# Fitting a nanobody to two helices of an MmcQ/YjbR protein

A tyrosine stood out at this site, offering a ring to pack against and a hydroxyl to hydrogen-bond, with acidic and basic residues nearby. It belonged to the target, an MmcQ/YjbR family DNA-binding protein from a Clostridiales bacterium. The binder was a 114-residue nanobody. Every structure and binding outcome here was computed, not measured.

Target sequence: MNPQEILDYCLTKPGAYLECPFGPEPICARVEGRIFAQVYPSRGWVTLKCEPVQGIIWREQYPQAVRHGYHCPLVQQPYNNTIHLDGMVENGLLLEMIRHSYNRALASLNRTARARVEKGDTAE

Starting nanobody: QVQLVESGGGLVQAGGSLRLSCAASGSISKYFLPGWYRQAPGKQRELVAAIFKYGSITYADSVKGRFTLSRDNAKNTVYLQMNSLKPEDTAVYYCNVEDKYQYWGQGTQVTVSS

The two are predicted to dock like this:
């Protein structure tokens, strides 16, 4: 997958929108203010949230392509991976990683914010 | 809720061909990533092929050049043409589409004998 395909897939998620809060990149996908993807088009990278054990498994399976989150503070490193879009992580797994990240961002929302996403994905 | 019904699986000799069909109960154009996954016994489910939003198609490396994914929006049907089949292609094949959720058919068995 290229960076544009990743951004397009992120935007299929309920309540997803894009922002560039840090300059021209990363391009951030957000839901209710929570970042679930950080896309670096010029580098061919994407940073995604992960469950810590699953994040370790992916880094062990793809030690060259899946690394600790770029510019991630030490306390956040278990919860973030940066995936290099070099073709080593096949597209089916990358789609799963994006879904995983979105669902973790959604689960971090309070009950009211999550209900807005689930109920109002057509109400905007 | 969309319902997905797969057909076209069966037993085939290595080098043979099969065509899988997935009929959707509603408009398939309302969903993302219409495609196929497969799961062999004792293995994790893997993506075989899917159609992206703007019509580009991804294939698993193991099927590239042998399998062709297509859709017929008028019939709400997704097809997987499988050529040059190998014993390694033996699996249950699942149709999938997604919106907020992923929707799965019940699966169709493909068995490739050597």
């Amino acid at each position: 997958m290229n960076p544009q395909e990743i951004l397009d897939y992120c935007l299929t998620k309920p309540g997803a929108y894009l922002e560039c809060p840090f300059g021209p990149e990363p391009i951030c996908a957000r839901v209710e203010g929570r970042i679930f993807a950080q896309v670096y088009p010029s580098r061919g990278w994407v940073t995604l949230k992960c469950e810590p054990v699953q994040g370790i498994i992916w880094r062990e399976q793809y030690p060259q392509a899946v690394r600790h989150g770029y510019h991630c503070p030490l306390v956040q490193q278990p919860y973030n991976n940066t995936i290099h879009l070099d073709g080593m992580v096949e597209n089916g797994l990358l789609l799963e990683m994006i879904r995983h990240s979105y669902n973790r961002a959604l689960a971090s929302l309070n009950r009211t914010a999550r209900a807005r996403v689930e109920k109002g994905d057509t109400a905007e | 809720q969309v319902q997905l019904v797969e057909s076209g699986g069966g037993l085939v000799q290595a080098g043979g061909s099969l065509r899988l069909s997935c009929a959707a109960s509603g408009s398939i154009s309302k969903y993302f990533l219409p495609g196929w996954y497969r799961q062999a016994p004792g293995k994790q489910r893997e993506l075989v092929a899917a159609i992206f939003k703007y019509g580009s198609i991804t294939y698993a490396d193991s099927v590239k050049g042998r399998f062709t994914l297509s859709r017929d929006n008028a019939k709400n049907t997704v097809y997987l043409q499988m050529n040059s089949l190998k014993p390694e292609d033996t699996a249950v094949y699942y149709c999938n589409v997604e919106d907020k959720y992923q929707y799965w058919g019940q699966g169709t068995q493909v068995t490739v004998s050597s």

Numbering ran sequentially along each chain, with no antibody scheme applied. At the start, the target's Tyr9 met the binder's Leu33 in CDR1 and Glu98 in CDR3, while CDR2 reached target Met1, Glu5, Asp8 and Asn91. Each trial made swaps in the parent, the best design so far, and was judged against it.

## CDR3 and CDR1 at the end of the first helix

The bottom line on the first trial, K100Y in CDR3, was poorer predicted binding. The binder's Lys100 had rested against target Pro14, and tyrosine kept that contact while also reaching target Leu106. The contacts did not explain the loss, but showed that touching more of the target need not help. Lys100 stayed.

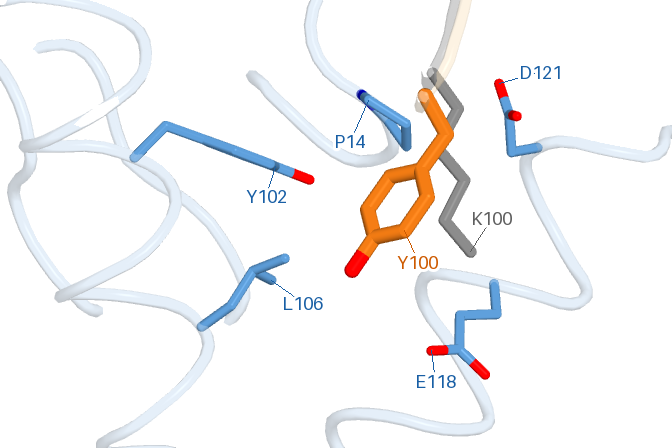
K100Y near target Pro14 and Leu106, with the old side chain gray, the new one orange and target residues blue. In every panel, a dashed line is a polar contact in that particular model; only those that persist from model to model count as bonds in the text.

With F32Y in CDR1, predicted affinity improved. Both rings leaned on target Thr12. The added hydroxyl may have suited a partly exposed position, although it formed no new hydrogen bond to the target. This variant became the parent.

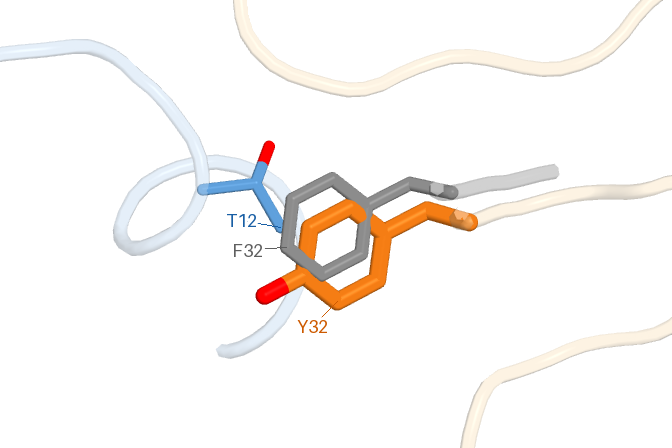
F32Y beside target Thr12.

## CDR2 and the surroundings of target Tyr9

The next trial, F52N/E98V, read as a large loss for predicted binding. In the parent, Phe52 of CDR2 lay against target Met1 and Glu5. The binder's Glu98 packed against and hydrogen-bonded target Tyr9, and formed salt bridges with target Lys13 and Arg99. The variant lacked both ring and carboxylate, could not be placed reliably, and was dropped. The trial could not divide the blame between the swaps.

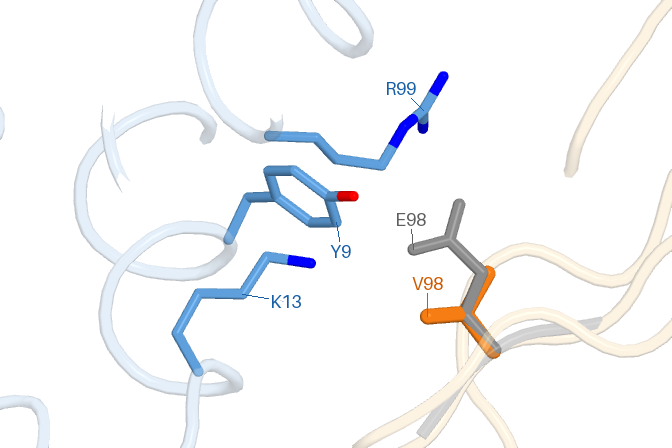
E98V laid onto the parent's pose, with target Tyr9, Lys13 and Arg99.

Given K53H in CDR2, modelled binding dropped sharply. The binder's Lys53 had lain against target Asp8, whereas the histidine variant found no dependable pose. Histidine, shorter and mostly uncharged, probably made a poorer neighbor for an acid. The parent was kept.

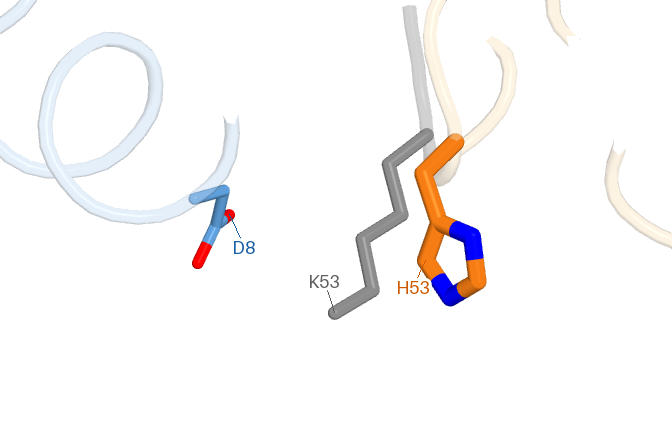
K53H laid onto the parent's pose, with target Asp8.

K53N was classed as strongly affinity-reducing in the prediction. Its placement was also uncertain, and it was set aside. Since neither polar replacement stood in for lysine beside target Asp8, the position seemed to need length, positive charge or both.

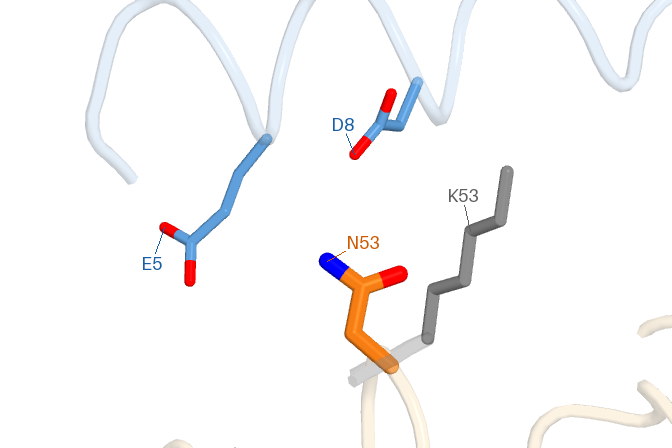
K53N laid onto the parent's pose, with target Glu5 and Asp8.

The verdict on F52M/E98L was much poorer predicted binding, so neither swap was kept. No trustworthy complex emerged. Methionine offered target Met1 and Glu5 a hydrophobic chain but no flat ring, and leucine could neither hydrogen-bond target Tyr9 nor pair with its basic neighbors. Either change might have been responsible.

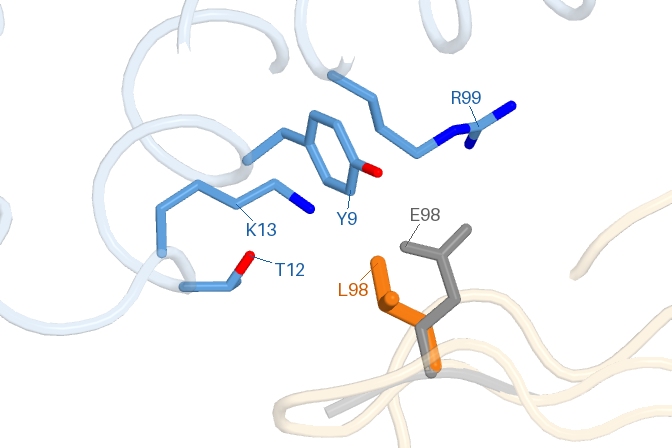
E98L laid onto the parent's pose, with target Tyr9, Thr12, Lys13 and Arg99.

Next came Y32N/L33D in CDR1, and computed affinity worsened greatly. The parent's Tyr32 had covered target Thr12, and its Leu33 had nestled against target Tyr9 and Leu95. The variant had no convincing pose and was discarded. Pressing a carboxylate into that hydrophobic patch was a plausible cost, though losing the neighboring ring could also have mattered.

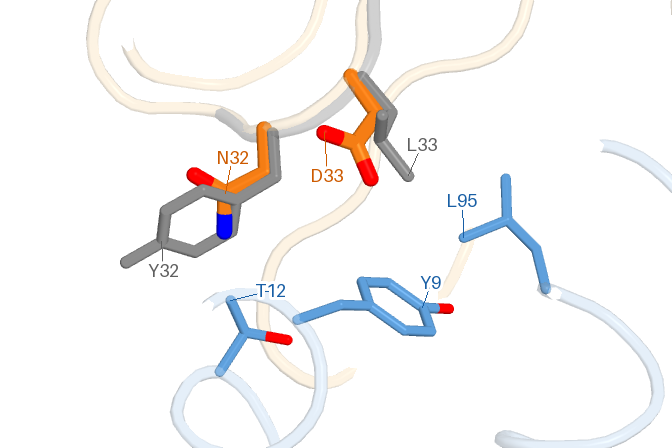
Y32N/L33D laid onto the parent's pose, with target Tyr9, Thr12 and Leu95.

## CDR2 against the target's N-terminus and Asn91

F52W amounted to a heavy loss for predicted binding. Phenylalanine had fitted against target Met1 and Glu5, but with tryptophan the binder's position became uncertain. The larger ring system may have been too bulky, and Phe52 stayed.

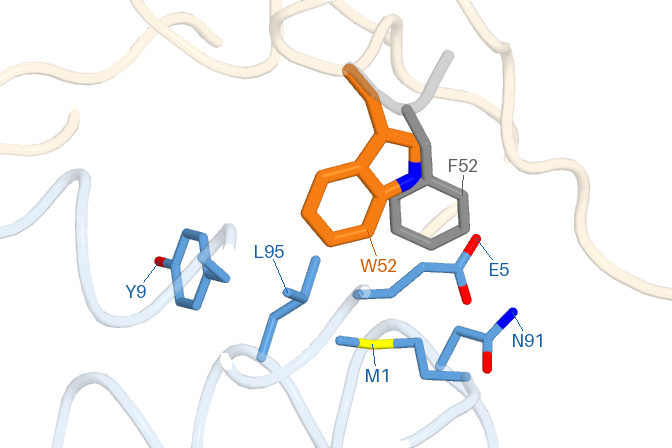
F52W among target Met1, Glu5, Tyr9, Asn91 and Leu95.

With F52R, expected binding fell steeply. Arginine might in principle have paired with target Glu5, yet no reliable complex formed. A flexible, charged chain apparently could not replace the ring's packing, and the parent stood.

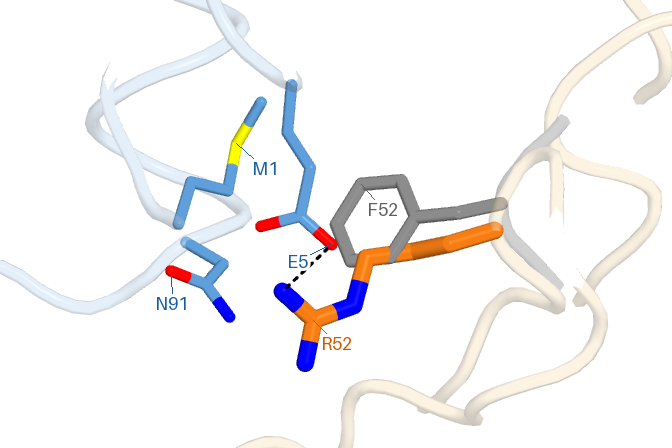
F52R near target Met1, Glu5 and Asn91.

The prediction classed T58Q, further along CDR2, as severely affinity-reducing. The binder's Thr58 had touched and hydrogen-bonded target Asn91. Glutamine could also make hydrogen bonds, but its extra length may have carried the polar group past that partner. The variant lacked a credible pose and was not kept.

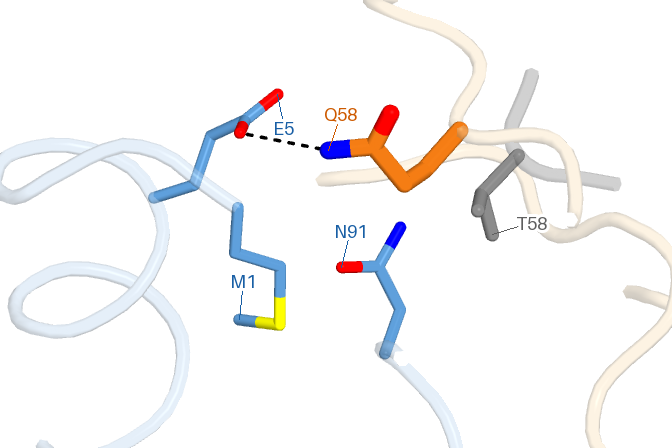
T58Q near target Met1, Glu5 and Asn91.

The upshot of F52V was far poorer predicted binding. The binder could not be positioned with confidence, perhaps because short, branched valine did not span the surface of target Met1 and Glu5. The parent was unchanged.

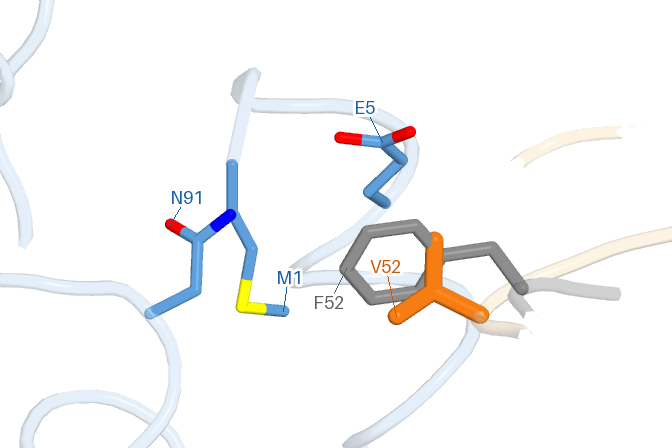
F52V laid onto the parent's pose, with target Met1, Glu5 and Asn91.

F52L followed, and modelled affinity worsened by a wide margin. This variant did have a pose, in which leucine only grazed target Met1 and Glu5. Hydrophobicity alone therefore seemed insufficient without phenylalanine's size and flatness, and Phe52 was retained.

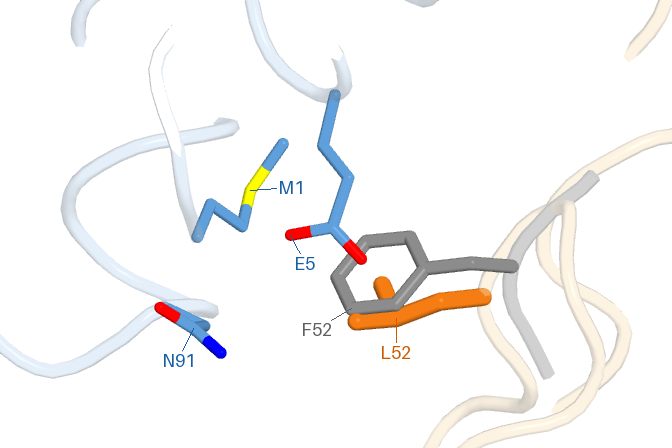
F52L near target Met1, Glu5 and Asn91.

## CDR3 and the basic patch

E98K proved a major loss for predicted binding and was rejected. No firm pose remained to inspect. Lysine would have removed the salt bridges to target Lys13 and Arg99, put a like charge beside them and probably disturbed the hydrogen bond to target Tyr9. Unlike the paired swaps, this trial isolated position 98, supporting the inference that its acid mattered.

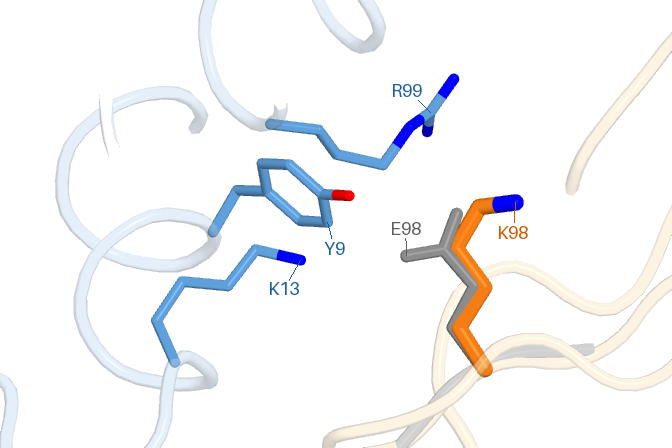
E98K laid onto the parent's pose, with target Tyr9, Lys13 and Arg99.

## CDR1 and CDR2 along the first helix

Given L33V, predicted binding rose. Where leucine had contacted target Tyr9 and Leu95, the smaller valine sat against target Thr12, and the whole binder shifted. Its framework Leu47 gained a backbone hydrogen bond to target Glu90 and contact with target Asn91, while its Lys30 formed a salt bridge with target Glu124.

In exchange, binder Tyr32 left target Thr12, binder Lys53 left target Asp8, and binder Ser56 lost its hydrogen bond to target Glu5. The benefit probably came from the new seating as a whole. The variant, carrying F32Y/L33V, became the parent.

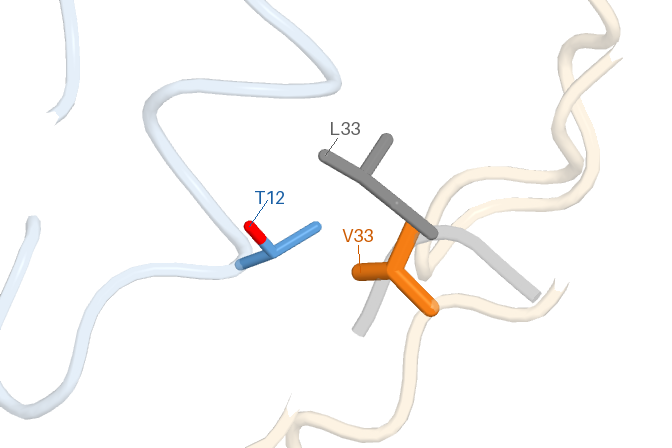
L33V beside target Thr12, with the old binder laid onto the new pose.

Y31S/Y54K, spanning CDR1 and CDR2, was classed as affinity-enhancing in the prediction. The binder's Tyr31 and Tyr54 had pressed on target Thr12 and Leu11, respectively, and their replacements only brushed those residues. Binder Lys53 gained contact with target Leu11, as did binder Thr58 with target Glu5, while the salt bridge to target Glu124 disappeared. Shedding bulky rings may have let neighbors settle closer, though neither swap could be credited alone. Both were carried forward.

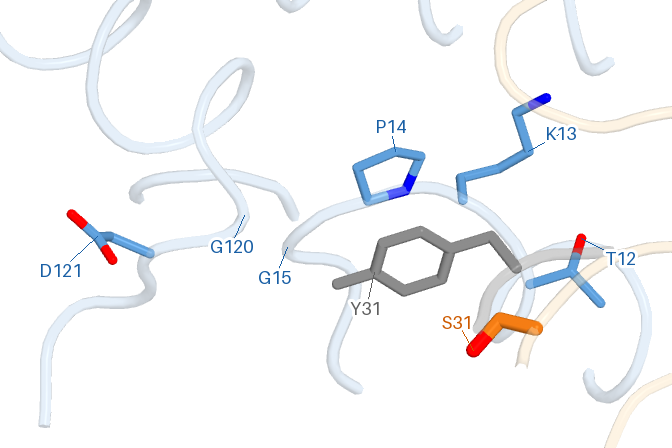
Y31S near target Thr12, Lys13, Pro14 and Gly15.

On this new parent, the bottom line on F52W was much poorer predicted binding. The binder's Phe52 by now contacted target Met1, Glu5, Asp8, Tyr9 and Leu95. Tryptophan gave up Met1 and Glu5 and reached Thr12 instead. Binder Leu47 also lost target Gly92 and Leu95, and binder Lys53 lost target Leu11, suggesting that the larger ring pried the surrounding interface apart. The parent was kept.

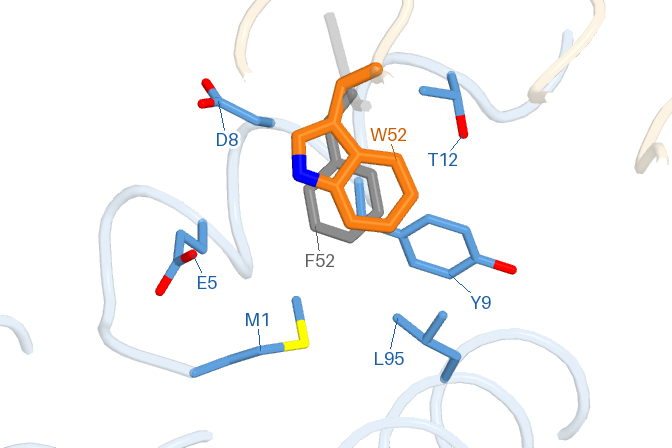
F52W among target Met1, Glu5, Asp8, Tyr9, Thr12 and Leu95.

## The interface as a whole

The best design carried Y31S/F32Y/L33V/Y54K. It was predicted to bind far better than the starting nanobody, with a confidently modelled interface.

Final nanobody: QVQLVESGGGLVQAGGSLRLSCAASGSISKSYVPGWYRQAPGKQRELVAAIFKKGSITYADSVKGRFTLSRDNAKNTVYLQMNSLKPEDTAVYYCNVEDKYQYWGQGTQVTVSS

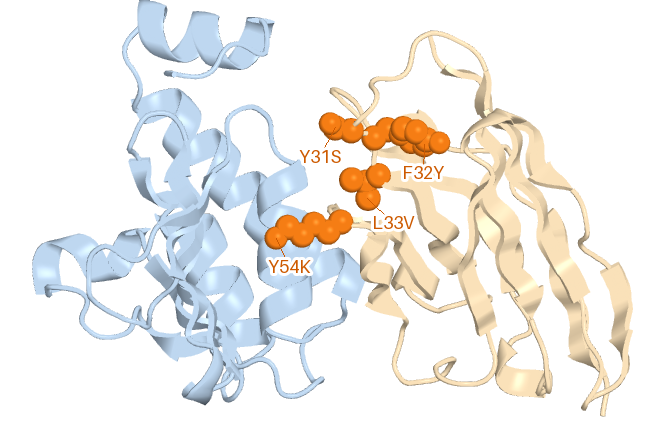
The final complex, with the target pale blue, the binder pale orange and the side chains of Y31S/F32Y/L33V/Y54K as orange spheres.

The predictions favored a binder built around phenylalanine at 52, spread across target Met1, Glu5, Asp8, Tyr9 and Leu95, and glutamate at 98, joining target Tyr9, Lys13 and Arg99. They also favored a long lysine at 53 and a compact, polar threonine at 58, although both were tested only before the shift. In the final pose, Lys53 lay on target Leu11 and Thr12, and Thr58 hydrogen-bonded target Glu5. Untested support came from binder Ser56, hydrogen-bonded to target Asp8, and from binder Leu47 and Tyr59, with backbone hydrogen bonds to target Glu90 and Asn91.

Around that core, the predictions preferred a small hydrophobic valine at 33, tyrosine at 32, and serine at 31 together with lysine at 54. They disfavored tyrosine at 100, the Asn32 and Asp33 pairing, a positive charge at 98, and every replacement tried for Phe52, whether larger, aliphatic or charged.